Substitutions in a minibinder against a Streptococcus acetyltransferase

Target sequence: MFTIRKANLDDIRAIQEVCSQTWQATYHDIYTTAYIDRVIDEHYNLERLKQDVLENSSFWNGYWVAEKEGEILGCIAGGMDEKEHANVYVLYISPKAQRQGAGHLLLKTLTDYQKMHFNAKEQWVSVAEDNTIGIPFYEKEGFILDHILDNSHDNAEARDLQYKRDI

Starting binder sequence: QSENYTEEELREIFREGARIFKEVREEFYERHGSLDDEDEFRDDFVDALQEEYPDLSDDIAYQFFRILQFYYLH

All structures and binding effects described here were computed, and none was measured.

The first mutant changed L to Y at position 73, in the binder's C-terminal tail, where leucine lay against the target's W23, V39 and H43. Predicted binding was reduced, and the mutant could not be placed reliably. The larger, more polar tyrosine may have fitted this mostly nonpolar patch poorly.

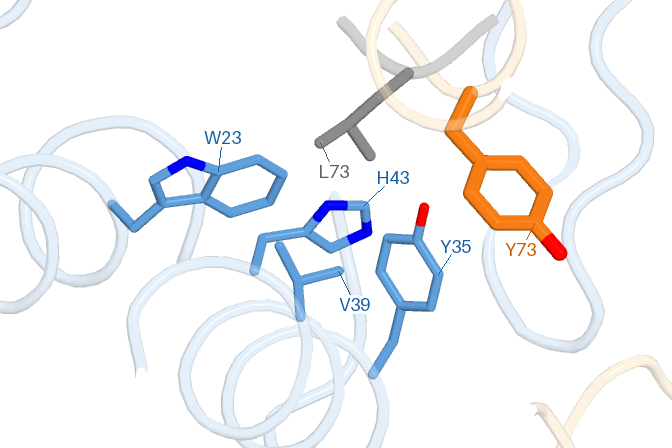
L to Y at position 73, overlaid on the earlier pose near target W23, Y35, V39 and H43, with the old side chain gray, the new one orange and target residues blue. Dashes in these pictures mark polar contacts in a single prediction; the text goes by what most predictions agree on, which may be fewer bonds.

In helix 1, R to Y at position 25 replaced an arginine that only grazed the target's N151 and H153. This was expected to reduce affinity. The binding geometry became uncertain, which such marginal contacts did not explain.

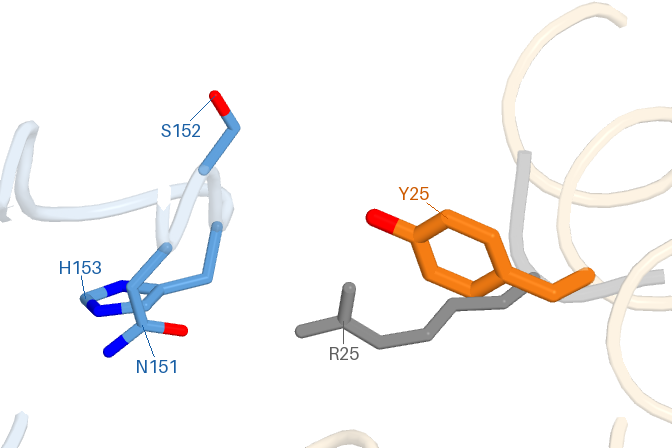
R to Y at position 25, near target N151, S152 and H153.

The next mutant combined E to D at position 38 with I to F at position 67. In helix 2, E38 sat against the target's like-charged E42; in helix 3, I67 rested on the target's F59 and W60. Predicted binding fell sharply, with no dependable pose. Phenylalanine may have crowded the aromatic patch, although neither substitution was tested alone.

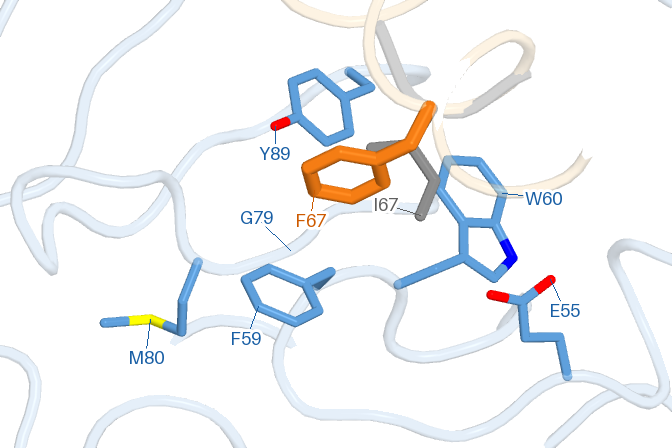
I to F at position 67, overlaid on the earlier pose near target F59, W60 and Y89.

A to W at position 18 enlarged a helix 1 residue that just brushed the target's E82. Predicted binding was reduced and the placement was unclear, perhaps because the indole ring lacked room.

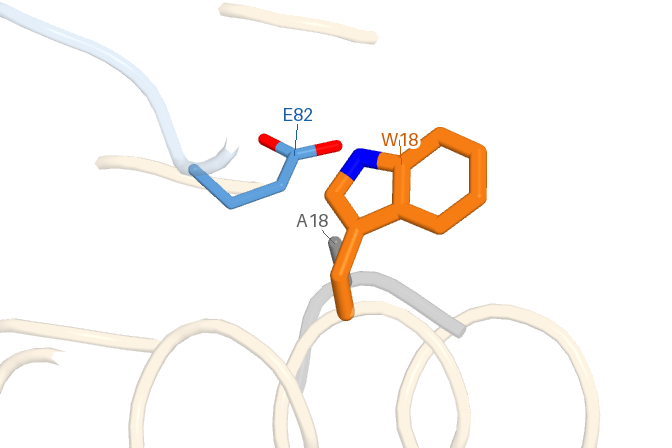
A to W at position 18, near target E82.

F to L at position 70 was paired with H to L at position 74. F70, in helix 3, nestled among the target's H43, Y44, W60, Y89 and V90, while the terminal H74 hydrogen-bonded to the target's Y31 and D160. The pair was expected to reduce affinity and gave no trustworthy model. Losing either the aromatic packing or the hydrogen bonds could have been responsible.

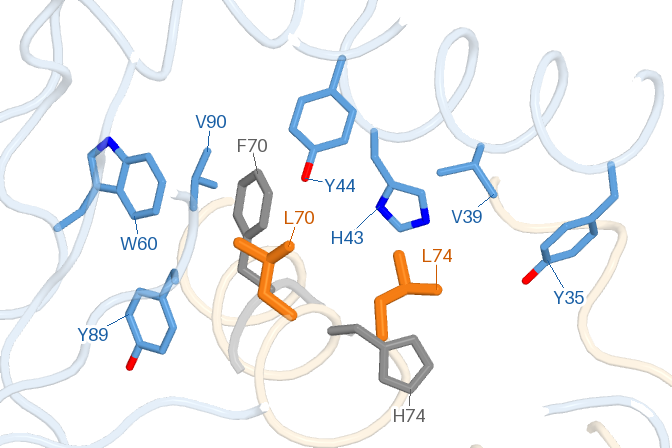
Leucine substitutions at positions 70 and 74, near target H43, Y44, W60, Y89 and V90.

Another mutant carried A to P at position 18, I to L at position 67 and Y to H at position 71. A18 lay near the target's E82 and I67 on its F59 and W60; Y71, in helix 3, hydrogen-bonded to the target's D81 and leaned on its N87 and Y89. Predicted binding was greatly reduced, and the pose was unresolved. Proline tends to disrupt helices and histidine has less reach than tyrosine, but the effects could not be separated.

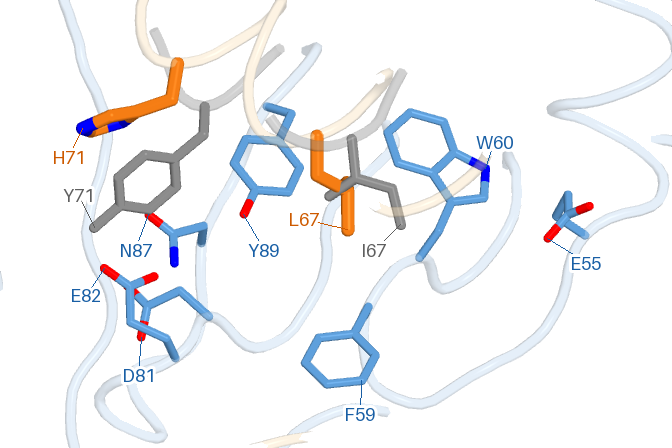
I to L at position 67 and Y to H at position 71, near target F59, W60, D81 and Y89.

R to N at position 25 again removed the arginine bordering the target's N151 and H153. Predicted binding declined, without a reliable pose. Since tyrosine had fared similarly, arginine may have supplied helix stability or useful charge in an acidic binder.

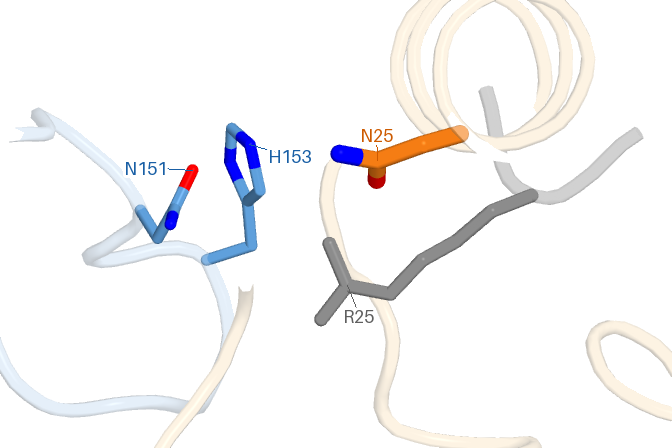
R to N at position 25, near target N151 and H153.

F to M at position 64 altered a helix 3 residue packed against the target's F59. The substitution was expected to reduce affinity greatly. No convincing complex emerged, suggesting that flexible methionine could not replace the contact between aromatic rings.

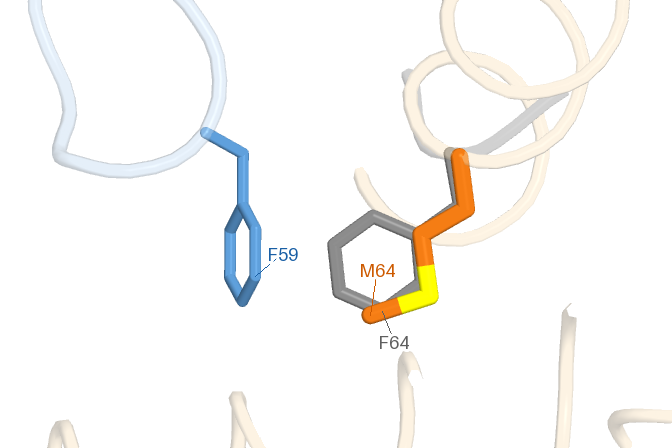
F to M at position 64, near target F59.

F to G at position 14, Q to H at position 63 and Y to E at position 71 came together. F14, in helix 1, covered the target's F59, D81 and E82; Q63, in helix 3, hydrogen-bonded to its E55, and Y71 to its D81. Predicted binding dropped steeply, leaving the placement doubtful. Glycine removed a large packing surface and glutamate probably faced acidic neighbours, so either could have contributed.

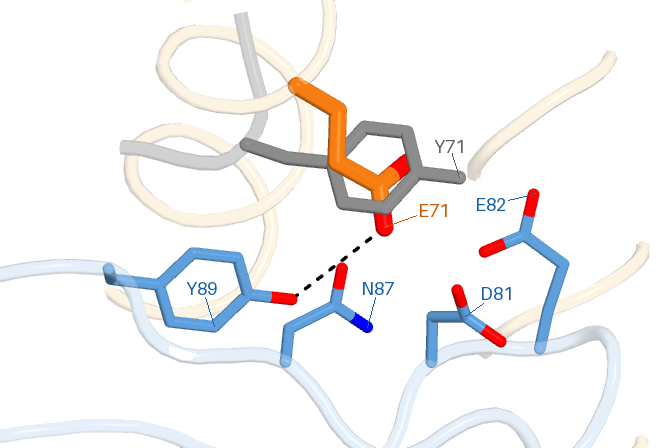
Y to E at position 71, near target D81, E82, N87 and Y89.

Within helix 3, Y to D at position 62 accompanied I to V at position 67. Y62 had no persistent target contact, whereas I67 touched the target's F59 and W60. Predicted binding improved, and this mutant became the current lead. V67 kept both partners and added the target's Y89, while D62 made no lasting contact. The binder's H74 left the target's Y31 and met its S126. Smaller valine may have seated the helix better, though its effect was not isolated.

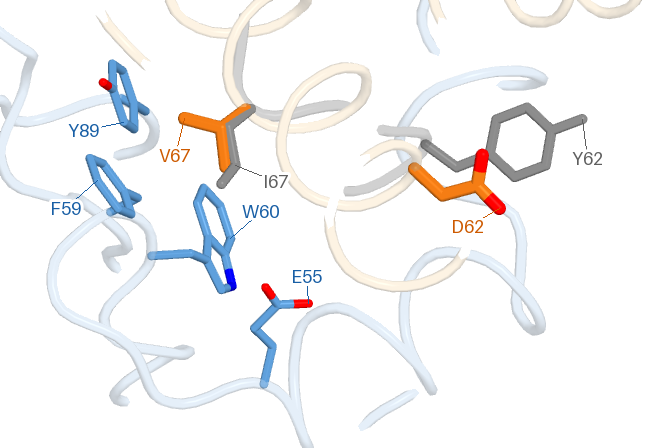
I to V at position 67 and Y to D at position 62, with target E55, F59, W60 and Y89.

L to D at position 10 was combined with H to W at position 74. L10, in helix 1, lightly touched the target's F59, and H74 lay on its S126. Relative to the current lead, predicted binding was reduced. D10 pressed against F59, and W74 moved onto the target's W23, V39 and H43, with a backbone hydrogen bond to its N151. The binder's F70 and L73 lost the target's Y44 and V39, respectively. Tryptophan may have displaced its neighbours, or a charge may have suited F59 poorly.

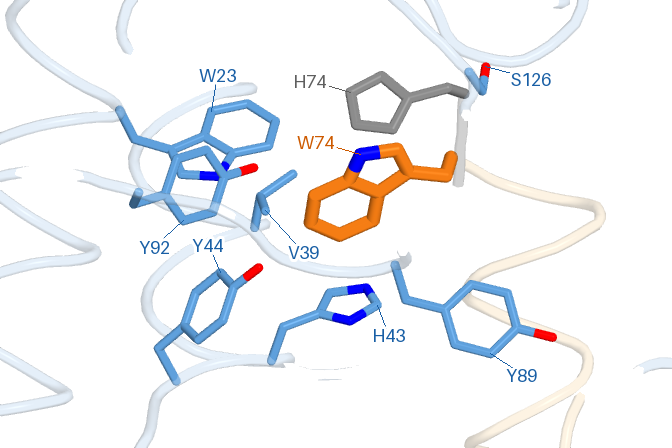
H to W at position 74, near target W23, V39, H43 and S126.

Y to V at position 72 changed a tail residue with no stable target contact. It was expected to enhance affinity greatly, and the mutant became the current lead. Valine also stayed off the target, but the binder's Y71 gained packing and a hydrogen bond with the target's E82. The binder's F70 lost the target's Y44, and L73 left its V39 and H43. The benefit was probably indirect, through a repositioned tail.

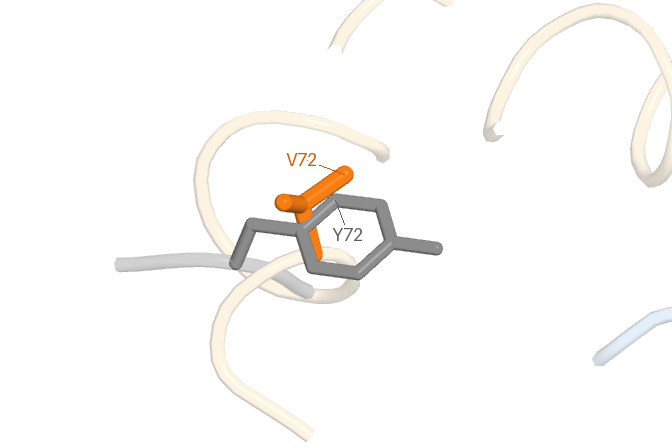
Y to V at position 72, with no target residue near enough to draw.

F to W at position 70 enlarged the ring held by the target's H43, W60, Y89 and V90. Predicted binding was greatly reduced. Tryptophan retained these partners and also reached the target's Y44, so lost contacts were not the explanation; the pocket may have been too tight.

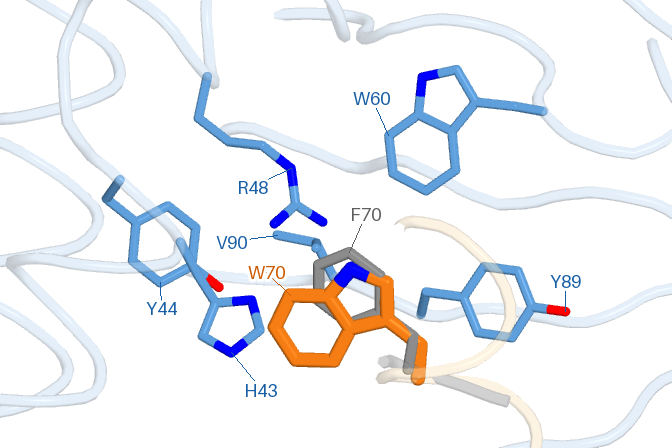
F to W at position 70, near target H43, Y44, W60, Y89 and V90.

F to W at position 70, in the same pocket, was then paired with E to P at position 38, beside the target's E42. This was expected to reduce affinity. W70 again reached the target's Y44, and P38 rested on E42. The binder's Q69 gained packing on the target's H43, but D36 lost its salt bridge to the target's R38. The decline was milder than with tryptophan alone, possibly because proline removed a charge repulsion.

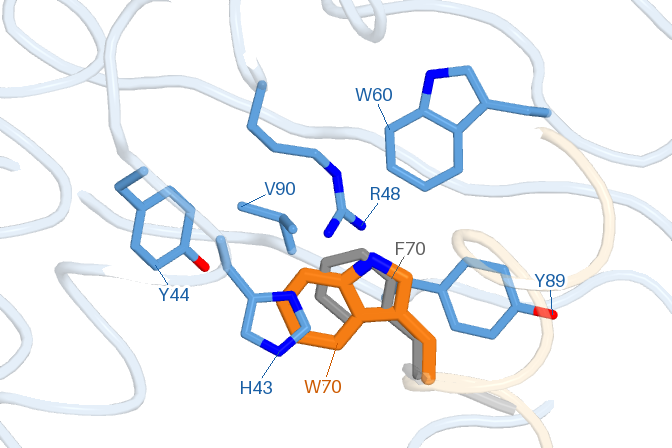
F to W at position 70 in the proline-containing mutant, near target H43, Y44 and W60.

F to W at position 70 was also combined with L to I at position 73. F70 filled the aromatic pocket, and L73 now made a backbone hydrogen bond with the target's Q162. Predicted binding fell markedly. W70 packed as in the preceding mutants, while I73 lost that bond and only skimmed the target's N151, D154 and D160. Tryptophan alone could have accounted for the decline.

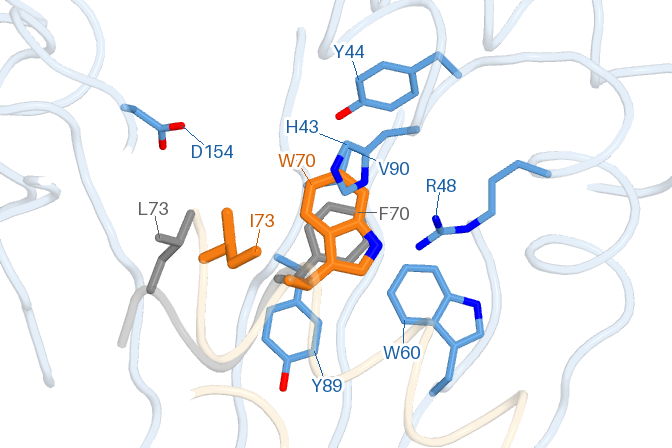
F to W at position 70 and L to I at position 73, near target H43, W60, Y89 and D154.

L to F at position 35 replaced a loop residue lying on the target's D154. Predicted binding was essentially unchanged, and the current lead was kept. F35 made only glancing contact with the target's R38 and E42, and the binder's D36 lost its salt bridge to R38, suggesting that this edge contributed little.

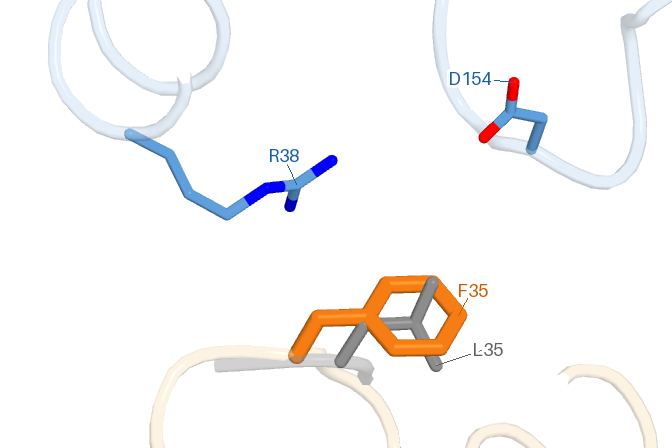
L to F at position 35, near target R38 and D154.

The next mutant carried A to V at position 18, Q to L at position 63 and L to I at position 73. A18 now had no regular target contact, Q63 hydrogen-bonded to the target's E55 and S57, and L73 had its backbone bond to the target's Q162. Predicted binding improved, making this the current lead. V18 stayed clear of the target, L63 packed on E55 without hydrogen bonds, and I73 rested on the target's D160. The binder's D62 gained a hydrogen bond to the target's Q51, while Y71 regained its bond to the target's D81 and its packing on N87. Helix 3 may have settled more favorably, but no single substitution could be credited.

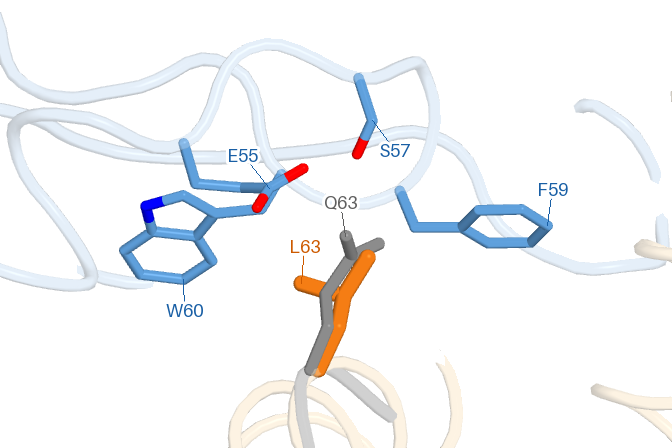
Q to L at position 63, near target E55, S57, F59 and W60.

R to W at position 66 was paired with Y to N at position 71. R66, in helix 3, formed a salt bridge with the target's D52 and touched its R48 and Q51; Y71 hydrogen-bonded to its D81 and E82. The pair was expected to reduce affinity greatly. W66 packed on the target's H43, R48, D52 and W60 and hydrogen-bonded to D52, while N71 reached only the target's Y89. The binder's R11 lost its salt bridge to the target's E84. New contacts elsewhere, including a salt bridge from the binder's D62 to the target's R48, apparently did not compensate.

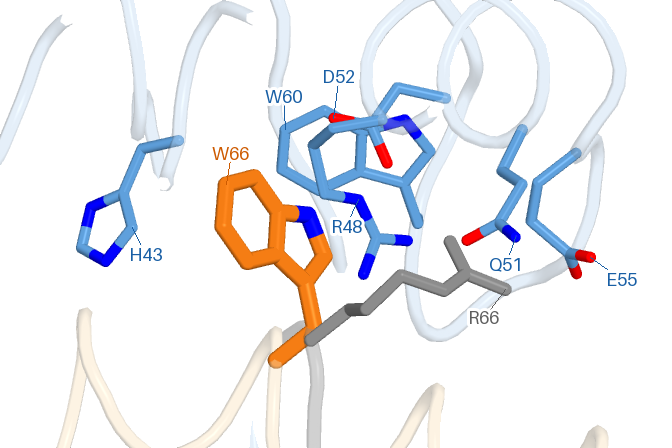
R to W at position 66, near target H43, R48, D52 and W60.

The best design was the current lead, carrying V18, D62, L63, V67, V72 and I73. Its interface was modelled confidently, and its predicted binding was greatly improved over the start.

Final binder sequence: QSENYTEEELREIFREGVRIFKEVREEFYERHGSLDDEDEFRDDFVDALQEEYPDLSDDIADLFFRVLQFYVIH

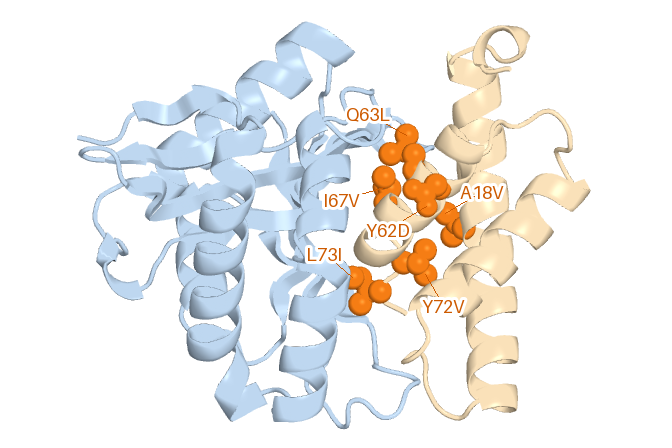
The final complex, with the target pale blue, the binder pale orange and side chains differing from the start as orange spheres.

The predictions favored a nonpolar core on the target's F59, W60 and Y89, formed by the binder's F14, F64, a compact V67 and F70. Around it, the best design kept Y71 hydrogen-bonded to the target's D81 and E82, arginines at positions 11 and 66 paired with its E84 and D52, and H74 bonded to its D160, although these residues were never varied alone. Valine was strongly preferred to tyrosine at position 72, and aliphatic side chains were accommodated at positions 63 and 73. In the backgrounds tested, the predictions disfavored methionine at position 64, tryptophan at positions 18 and 70, tyrosine at position 73, and either replacement of R25.